A tryptophan sits amid the binding site on our target, a PBS lyase from Azospirillaceae. It is one of several aromatic residues displayed on the site's helices, alongside acidic side chains and loops both charged and nonpolar. We compare a series of variants of a 74-residue, three-helix minibinder against this surface. All structures and effects on binding here come from computation, not experiment.

Target sequence: MPSTPLETSQSDLPCLDSLIGAAVAEMRRDDDRTPALLALQGMGTPAGLARILDLSRSPEPIRRRLAAVVLGHMHGPGQRGDERAFPEPACDALLRLLEDEDAGVMVEAIFALGHLGNRRCDPALAARRHHEDSHVRYAVAFALCGSTTPVAVEALLALMEDAYDQVRDWATTGIGQSTELDGPEIRAALLRRVDDEDVFTQVEAMHGLARRRDARVLPPLIRALSREHLMPHLFVDAAVAYLGLEEDADLTEADLMTRLRALLEGGMP

Starting binder sequence: GAKEELLEVLEQIFSIGESYAEAGRDDVAEKKKRVVDDARWIYDNYREVDDLPEATWEEALISAEHLKLILRTL

In silico complex, binder last:
Amino acid sequence: MPSTPLETSQSDLPCLDSLIGAAVAEMRRDDDRTPALLALQGMGTPAGLARILDLSRSPEPIRRRLAAVVLGHMHGPGQRGDERAFPEPACDALLRLLEDEDAGVMVEAIFALGHLGNRRCDPALAARRHHEDSHVRYAVAFALCGSTTPVAVEALLALMEDAYDQVRDWATTGIGQSTELDGPEIRAALLRRVDDEDVFTQVEAMHGLARRRDARVLPPLIRALSREHLMPHLFVDAAVAYLGLEEDADLTEADLMTRLRALLEGGMP
Amino acid sequence: GAKEELLEVLEQIFSIGESYAEAGRDDVAEKKKRVVDDARWIYDNYREVDDLPEATWEEALISAEHLKLILRTL
């Protein structure tokens, strides 16, 4: 009913407090769909920001967690998909929340900083790359994914060796696919992950080497495409990348393998 | 069994993928798209297949849970 009336814009604090209550309930239930949270993210006005900043100082950790999530996505009313409304005040508040006593608040602050993408935050994010809680390390790998600052690259390379597969997946994505950085250290790190126990980390590592046309990827990539069952499909994009084909190339997995084998046999030292 | 659980997780991935707005970062959006595309491919090609080893379905289920976690990352 009241989908887009003008009265849903700025300065409606009672509506804002109602949305906050509903969003907290969504977070407590761990709902897959969070309409109140999404609506709250659209309250990117000066009054909305002031309320969310106040929420970030709440004595209740769940309210501080909500504030962190909102700060990472805040946009003006009706402007979903546009630039963030208050990126610098949001970064400042989120950097403060990295010091929060509650690990859940810290994790959400790290995710939110990752969504904002302000690289001045990389040193603070990288400082947490060895945190004892794997959820923190996961968030750091996500947040630094795609950064090219030296401190971020160093942290991602370390996280590519993490004990947990989801952490290695994001870190390998960040080094292999999300940047064009290249060099012997980058390639060595990717090569160490081509036989990872986690198939998705293997995919990211192989695609990263394939984009760089590193022939050392050919034997493991051909083996991956030769696997039975569900998994060979995951490696098609890496094969396409190595061969320099357009995304819409109409080749079968067998055709791709034939071309890759020919390159391997044709003189790779 | 594990196949039925796999199909359930894949359907959850589709629902989550429809609900989330695209992030402002191209690399995150691209990775999430690959996750949904991979889940869709598995679902479409294997939902009518019954003759794979139970261990194969169990491995796929673990992989699907990994994909679901990646997708739920905001």

At the start, that tryptophan, target W170, touches binder K31 on helix 2 and I70 on helix 3. Each mutant is built on, and compared with, the best design so far, which we call the template.

## A60L

Binder A60, on helix 3, only grazes the target loop residues L230 and M231. With leucine in its place, the binder ends up with far better predicted binding, and this mutant becomes the template.

L60 rests against both residues, probably because its longer nonpolar side chain fills space that a methyl group leaves open. Contacts shift elsewhere too: binder S15 and I16 now reach target R33 and D32, respectively, while binder V28 leaves target F142.

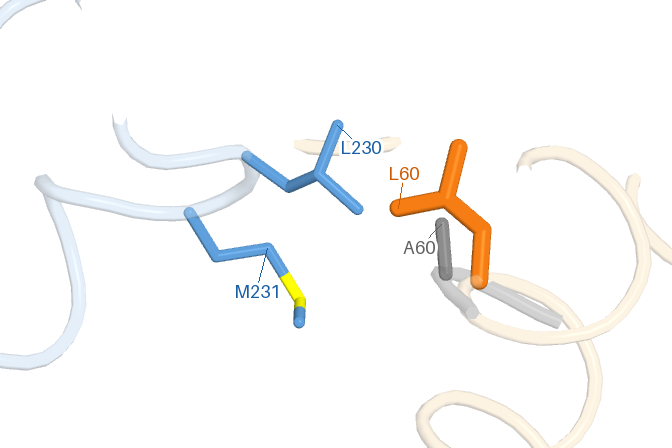
A60L beside target L230 and M231, with the old side chain in gray, the new one in orange and target residues in blue. These views use one predicted model apiece and draw its polar contacts as dashes; the text counts only contacts that most of the models share.

## T56N

A turn earlier on helix 3, binder T56 leans on target L230. Put simply, T56N is predicted to leave the binder sticking about as tightly as before, so the template keeps threonine.

Asparagine also meets L230, suggesting that either small polar side chain can supply this contact.

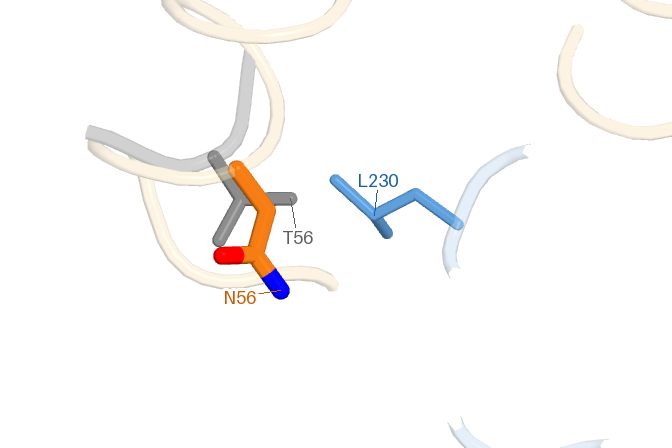
T56N beside target L230.

## S63E

Binder S63, also on helix 3, lies against target F200 and M231. When introduced into the template, S63E impairs modelled binding, and it is not kept.

Glutamate retains both neighbors and adds target V199, but its carboxylate comes close to target D198. Repulsion between the two acids likely outweighs the added contact. Binder D38 also loses hold of target H233.

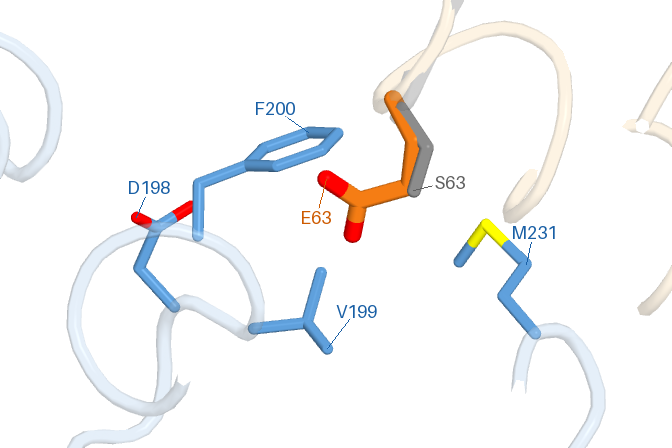
S63E among target D198, V199, F200 and M231.

## I16M

On helix 1, binder I16 touches target D32. Relative to the template, I16M seems to leave predicted complex formation unaffected, so isoleucine stays.

Methionine finds no lasting partner, which suggests that the contact with D32 is worth little. Binder D38 again lets go of target H233, so that loss alone is unlikely to explain the S63E result.

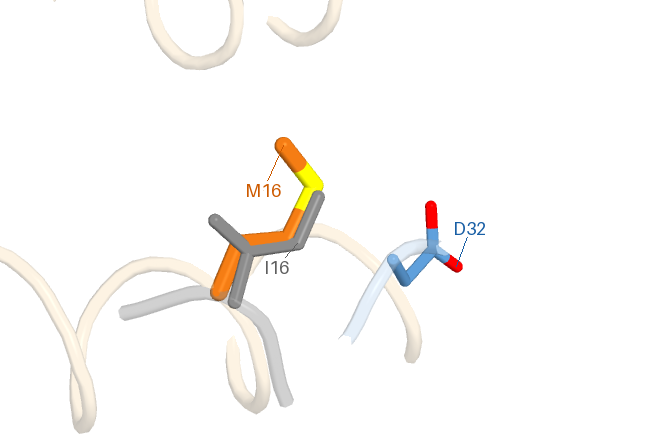
I16M with target D32.

## D38Q

Binder D38, on helix 2, sits against target H233 and L234 and has a backbone hydrogen bond with H233. As for D38Q, the binder is expected to bind about as well as before, and the template is unchanged.

Glutamine gives up H233, keeps L234 and reaches target F200. One contact may simply compensate for the other.

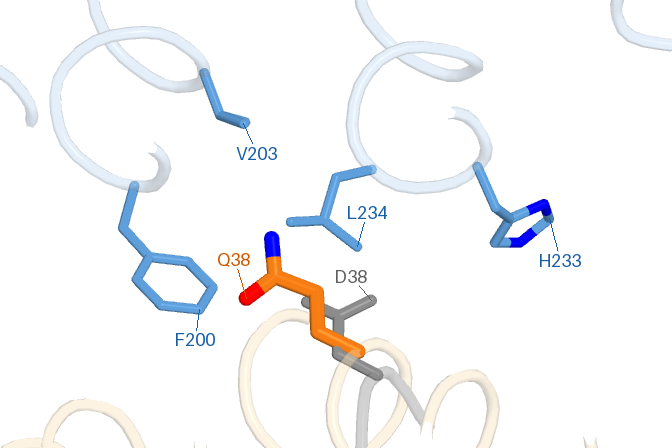
D38Q with target F200, V203, H233 and L234.

## K68N

Binder K68, on helix 3, forms a salt bridge with target D32. In short, K68N makes little difference to how tightly the binder is computed to stick, and lysine remains.

The shorter, neutral asparagine has no stable contact with the target. Binder S15 and I16 lose contacts too, while binder V28 and L74 pick up target F142. Either the bridge contributes little or such gains offset its loss.

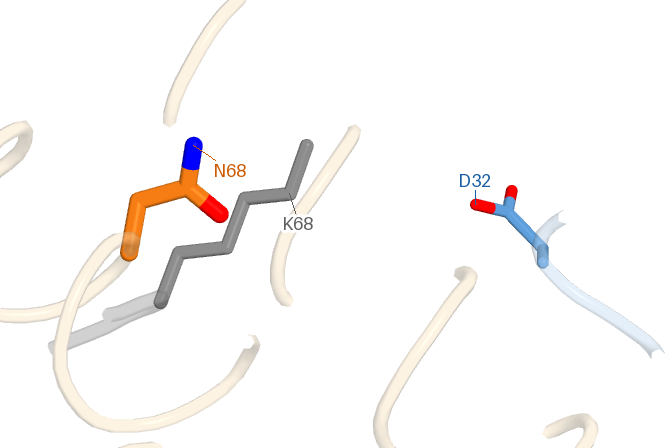
K68N with target D32.

## K68R

Now the same lysine, the partner of target D32, becomes arginine. Placed in the template, K68R has no appreciable effect on predicted binding and is not carried forward.

Arginine preserves the positive charge, yet holds no steady bridge. With two different replacements dropping it at no evident cost, this salt bridge looks dispensable.

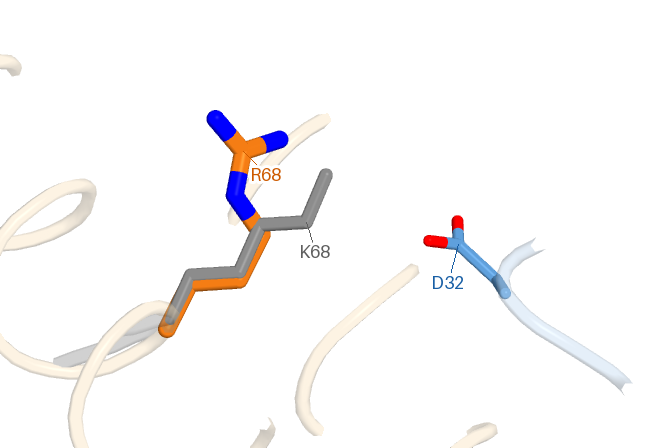
K68R with target D32.

## L60Y

We return to binder L60, nestled against target L230 and M231. Compared with the template, L60Y appears to disfavor complex formation in the model, so leucine is retained.

Tyrosine touches M231 but no longer L230, and binder D38 and W41 lose target H233 and P232, respectively. Taken together, the variants at position 60 suggest a requirement for fit: alanine is too small, while the rigid, hydroxyl-tipped ring of tyrosine matches this loop less well than leucine does.

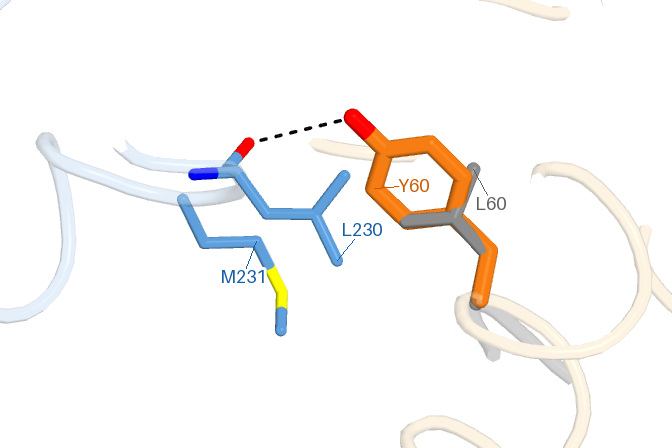
L60Y beside target L230 and M231.

## L69Y

Binder L69, late in helix 3, contacts target Y138 and Q166. With L69Y, the binder ends up with much the same predicted affinity, and the template stands.

Tyrosine keeps both partners, amid mixed gains and losses elsewhere. This position apparently has room for a ring: the same substitution can fare differently at two places on one helix.

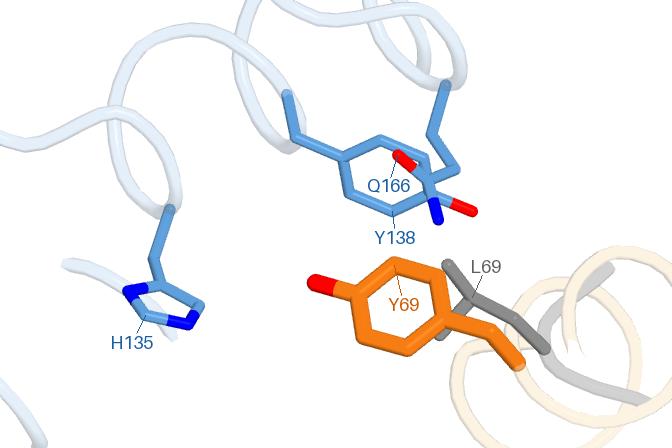
L69Y with target H135, Y138 and Q166.

## S15E

Binder S15, on helix 1, hydrogen bonds with target R33. Put simply, the S15E mutant is expected to stick about as well as the template, which keeps serine.

One might anticipate a salt bridge to R33, but glutamate settles on no target residue. Opposite charges need suitable geometry to pair, and the serine's hydrogen bonding seems to matter little.

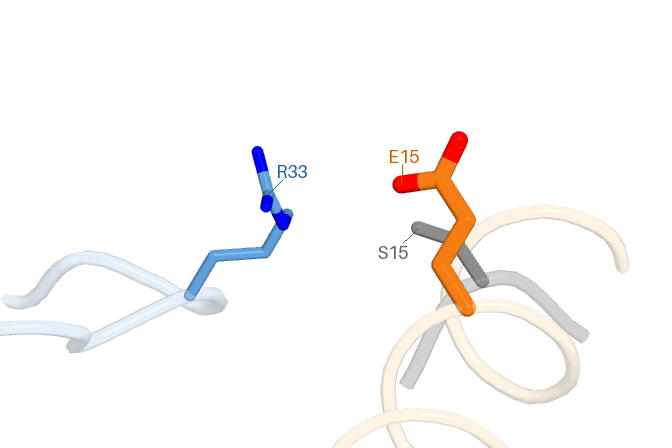
S15E with target R33.

## H66E

Binder H66, on helix 3, lies against target Q166, D169 and F200, and hydrogen bonds to D169 and D198. Once introduced, H66E leaves computed binding essentially unchanged, and histidine stays.

Glutamate keeps only the F200 contact and sits near the like charges of target D165 and D198. The contacts do not explain why this is tolerated. The result also cautions us that proximity to D198 may not be the whole story for S63E.

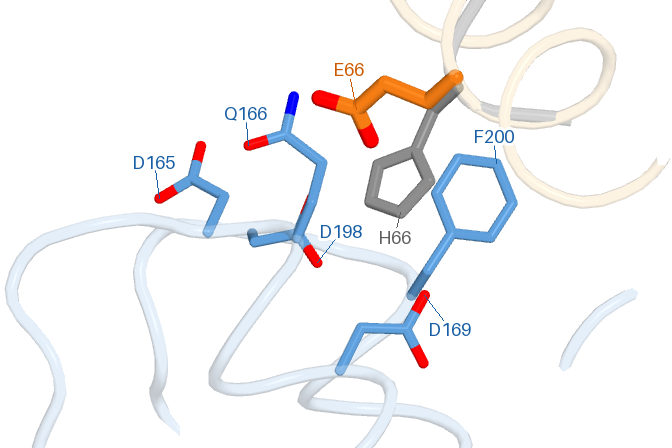
H66E among target D165, Q166, D169, D198 and F200.

## I16N

Binder I16, resting on target D32, now becomes a smaller, polar residue. Relative to the template, I16N seems neither to favor nor to disfavor the modelled complex, and it is set aside.

Asparagine merely brushes D32. As with methionine, we infer that little depends on this contact.

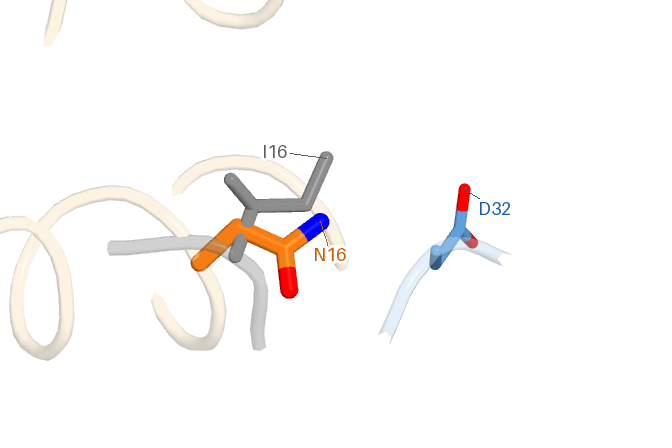
I16N with target D32.

## T73R

At the end of helix 3, binder T73 sits among target F111, Y138, F142 and W170, with a hydrogen bond to Y138 and a backbone one to target H115. As for T73R, predicted binding ends up about where it was, so threonine is kept.

Arginine gains a salt bridge with target E108 but gives up F142, W170 and the hydrogen bond to Y138. Binder L74 takes up contact with F142, and the exchanges plausibly cancel.

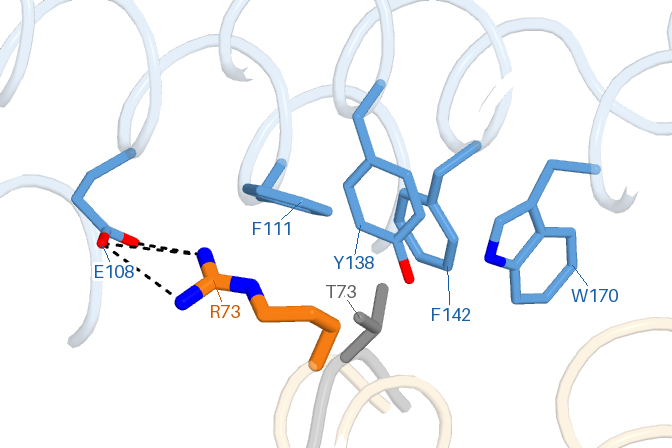
T73R with target E108, F111, Y138, F142 and W170.

## V28H

Binder V28, in the loop between helices 1 and 2, has no persistent target contact in the template. Put simply, V28H is predicted to make the binder stick more tightly, and this mutant becomes the template.

Histidine itself only skims target H115 and F142. Nearby, however, binder E22 gains a salt bridge with target R33, binder A23 meets target L38, and the backbones of binder G24 and target G81 form a hydrogen bond. The benefit may therefore be indirect, arising from how the loop and the end of helix 1 are seated.

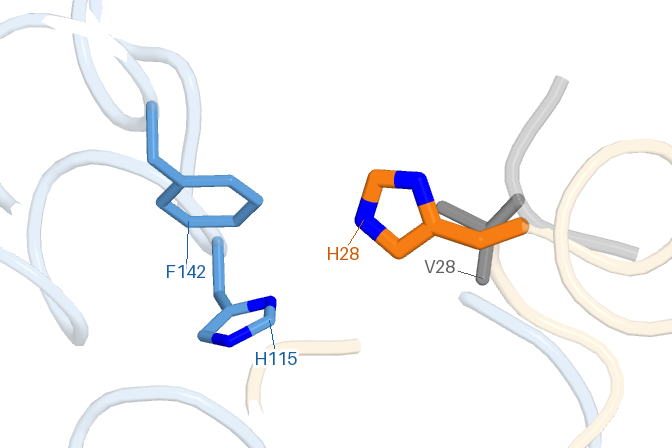
V28H beside target H115 and F142.

## What the target asks of a binder

The best design of the series carries A60L and V28H. Its predicted binding is far better than that of the start, and its interface is modelled with confidence.

Final binder sequence: GAKEELLEVLEQIFSIGESYAEAGRDDHAEKKKRVVDDARWIYDNYREVDDLPEATWEELLISAEHLKLILRTL

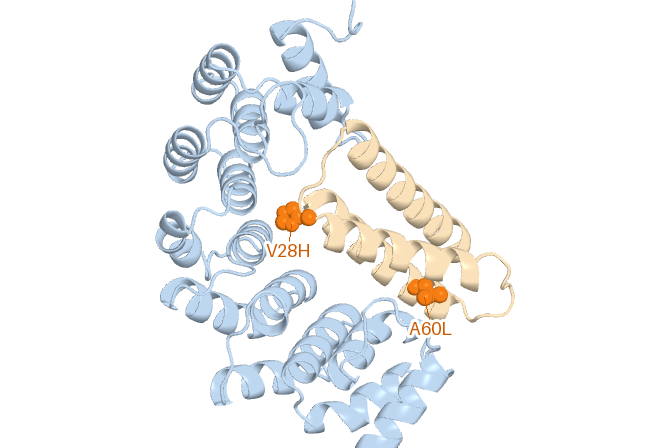
The whole final complex, with the target in pale blue, the binder in pale orange and the side chains introduced by A60L and V28H as orange spheres.

The predictions favor a binder that lays helix 3 across the target's aromatic surface and against the L230 and M231 loop. The clearest preference is for a medium-sized aliphatic side chain, leucine, at binder position 60. Small, neutral serine is preferred to glutamate at 63, and histidine to valine at 28.

Other contacts in the final model are never varied, so their importance remains an inference. Nonpolar binder L67 covers target F200, binder I70 and L74 cover target W170, and binder W41 lies on target P232 and H233. Positive side chains meet target acids, with binder K31 pairing with E204 and binder R72 with D30 and D32.

Binder positions 15, 16, 38, 56, 66, 68, 69 and 73 accept the replacements tried without clear gain or loss, so a salt bridge or hydrogen bond alone is a poor guide to predicted affinity. What the predictions advise against is an acid at binder position 63, and a side chain at 60 as small as alanine or as bulky as tyrosine.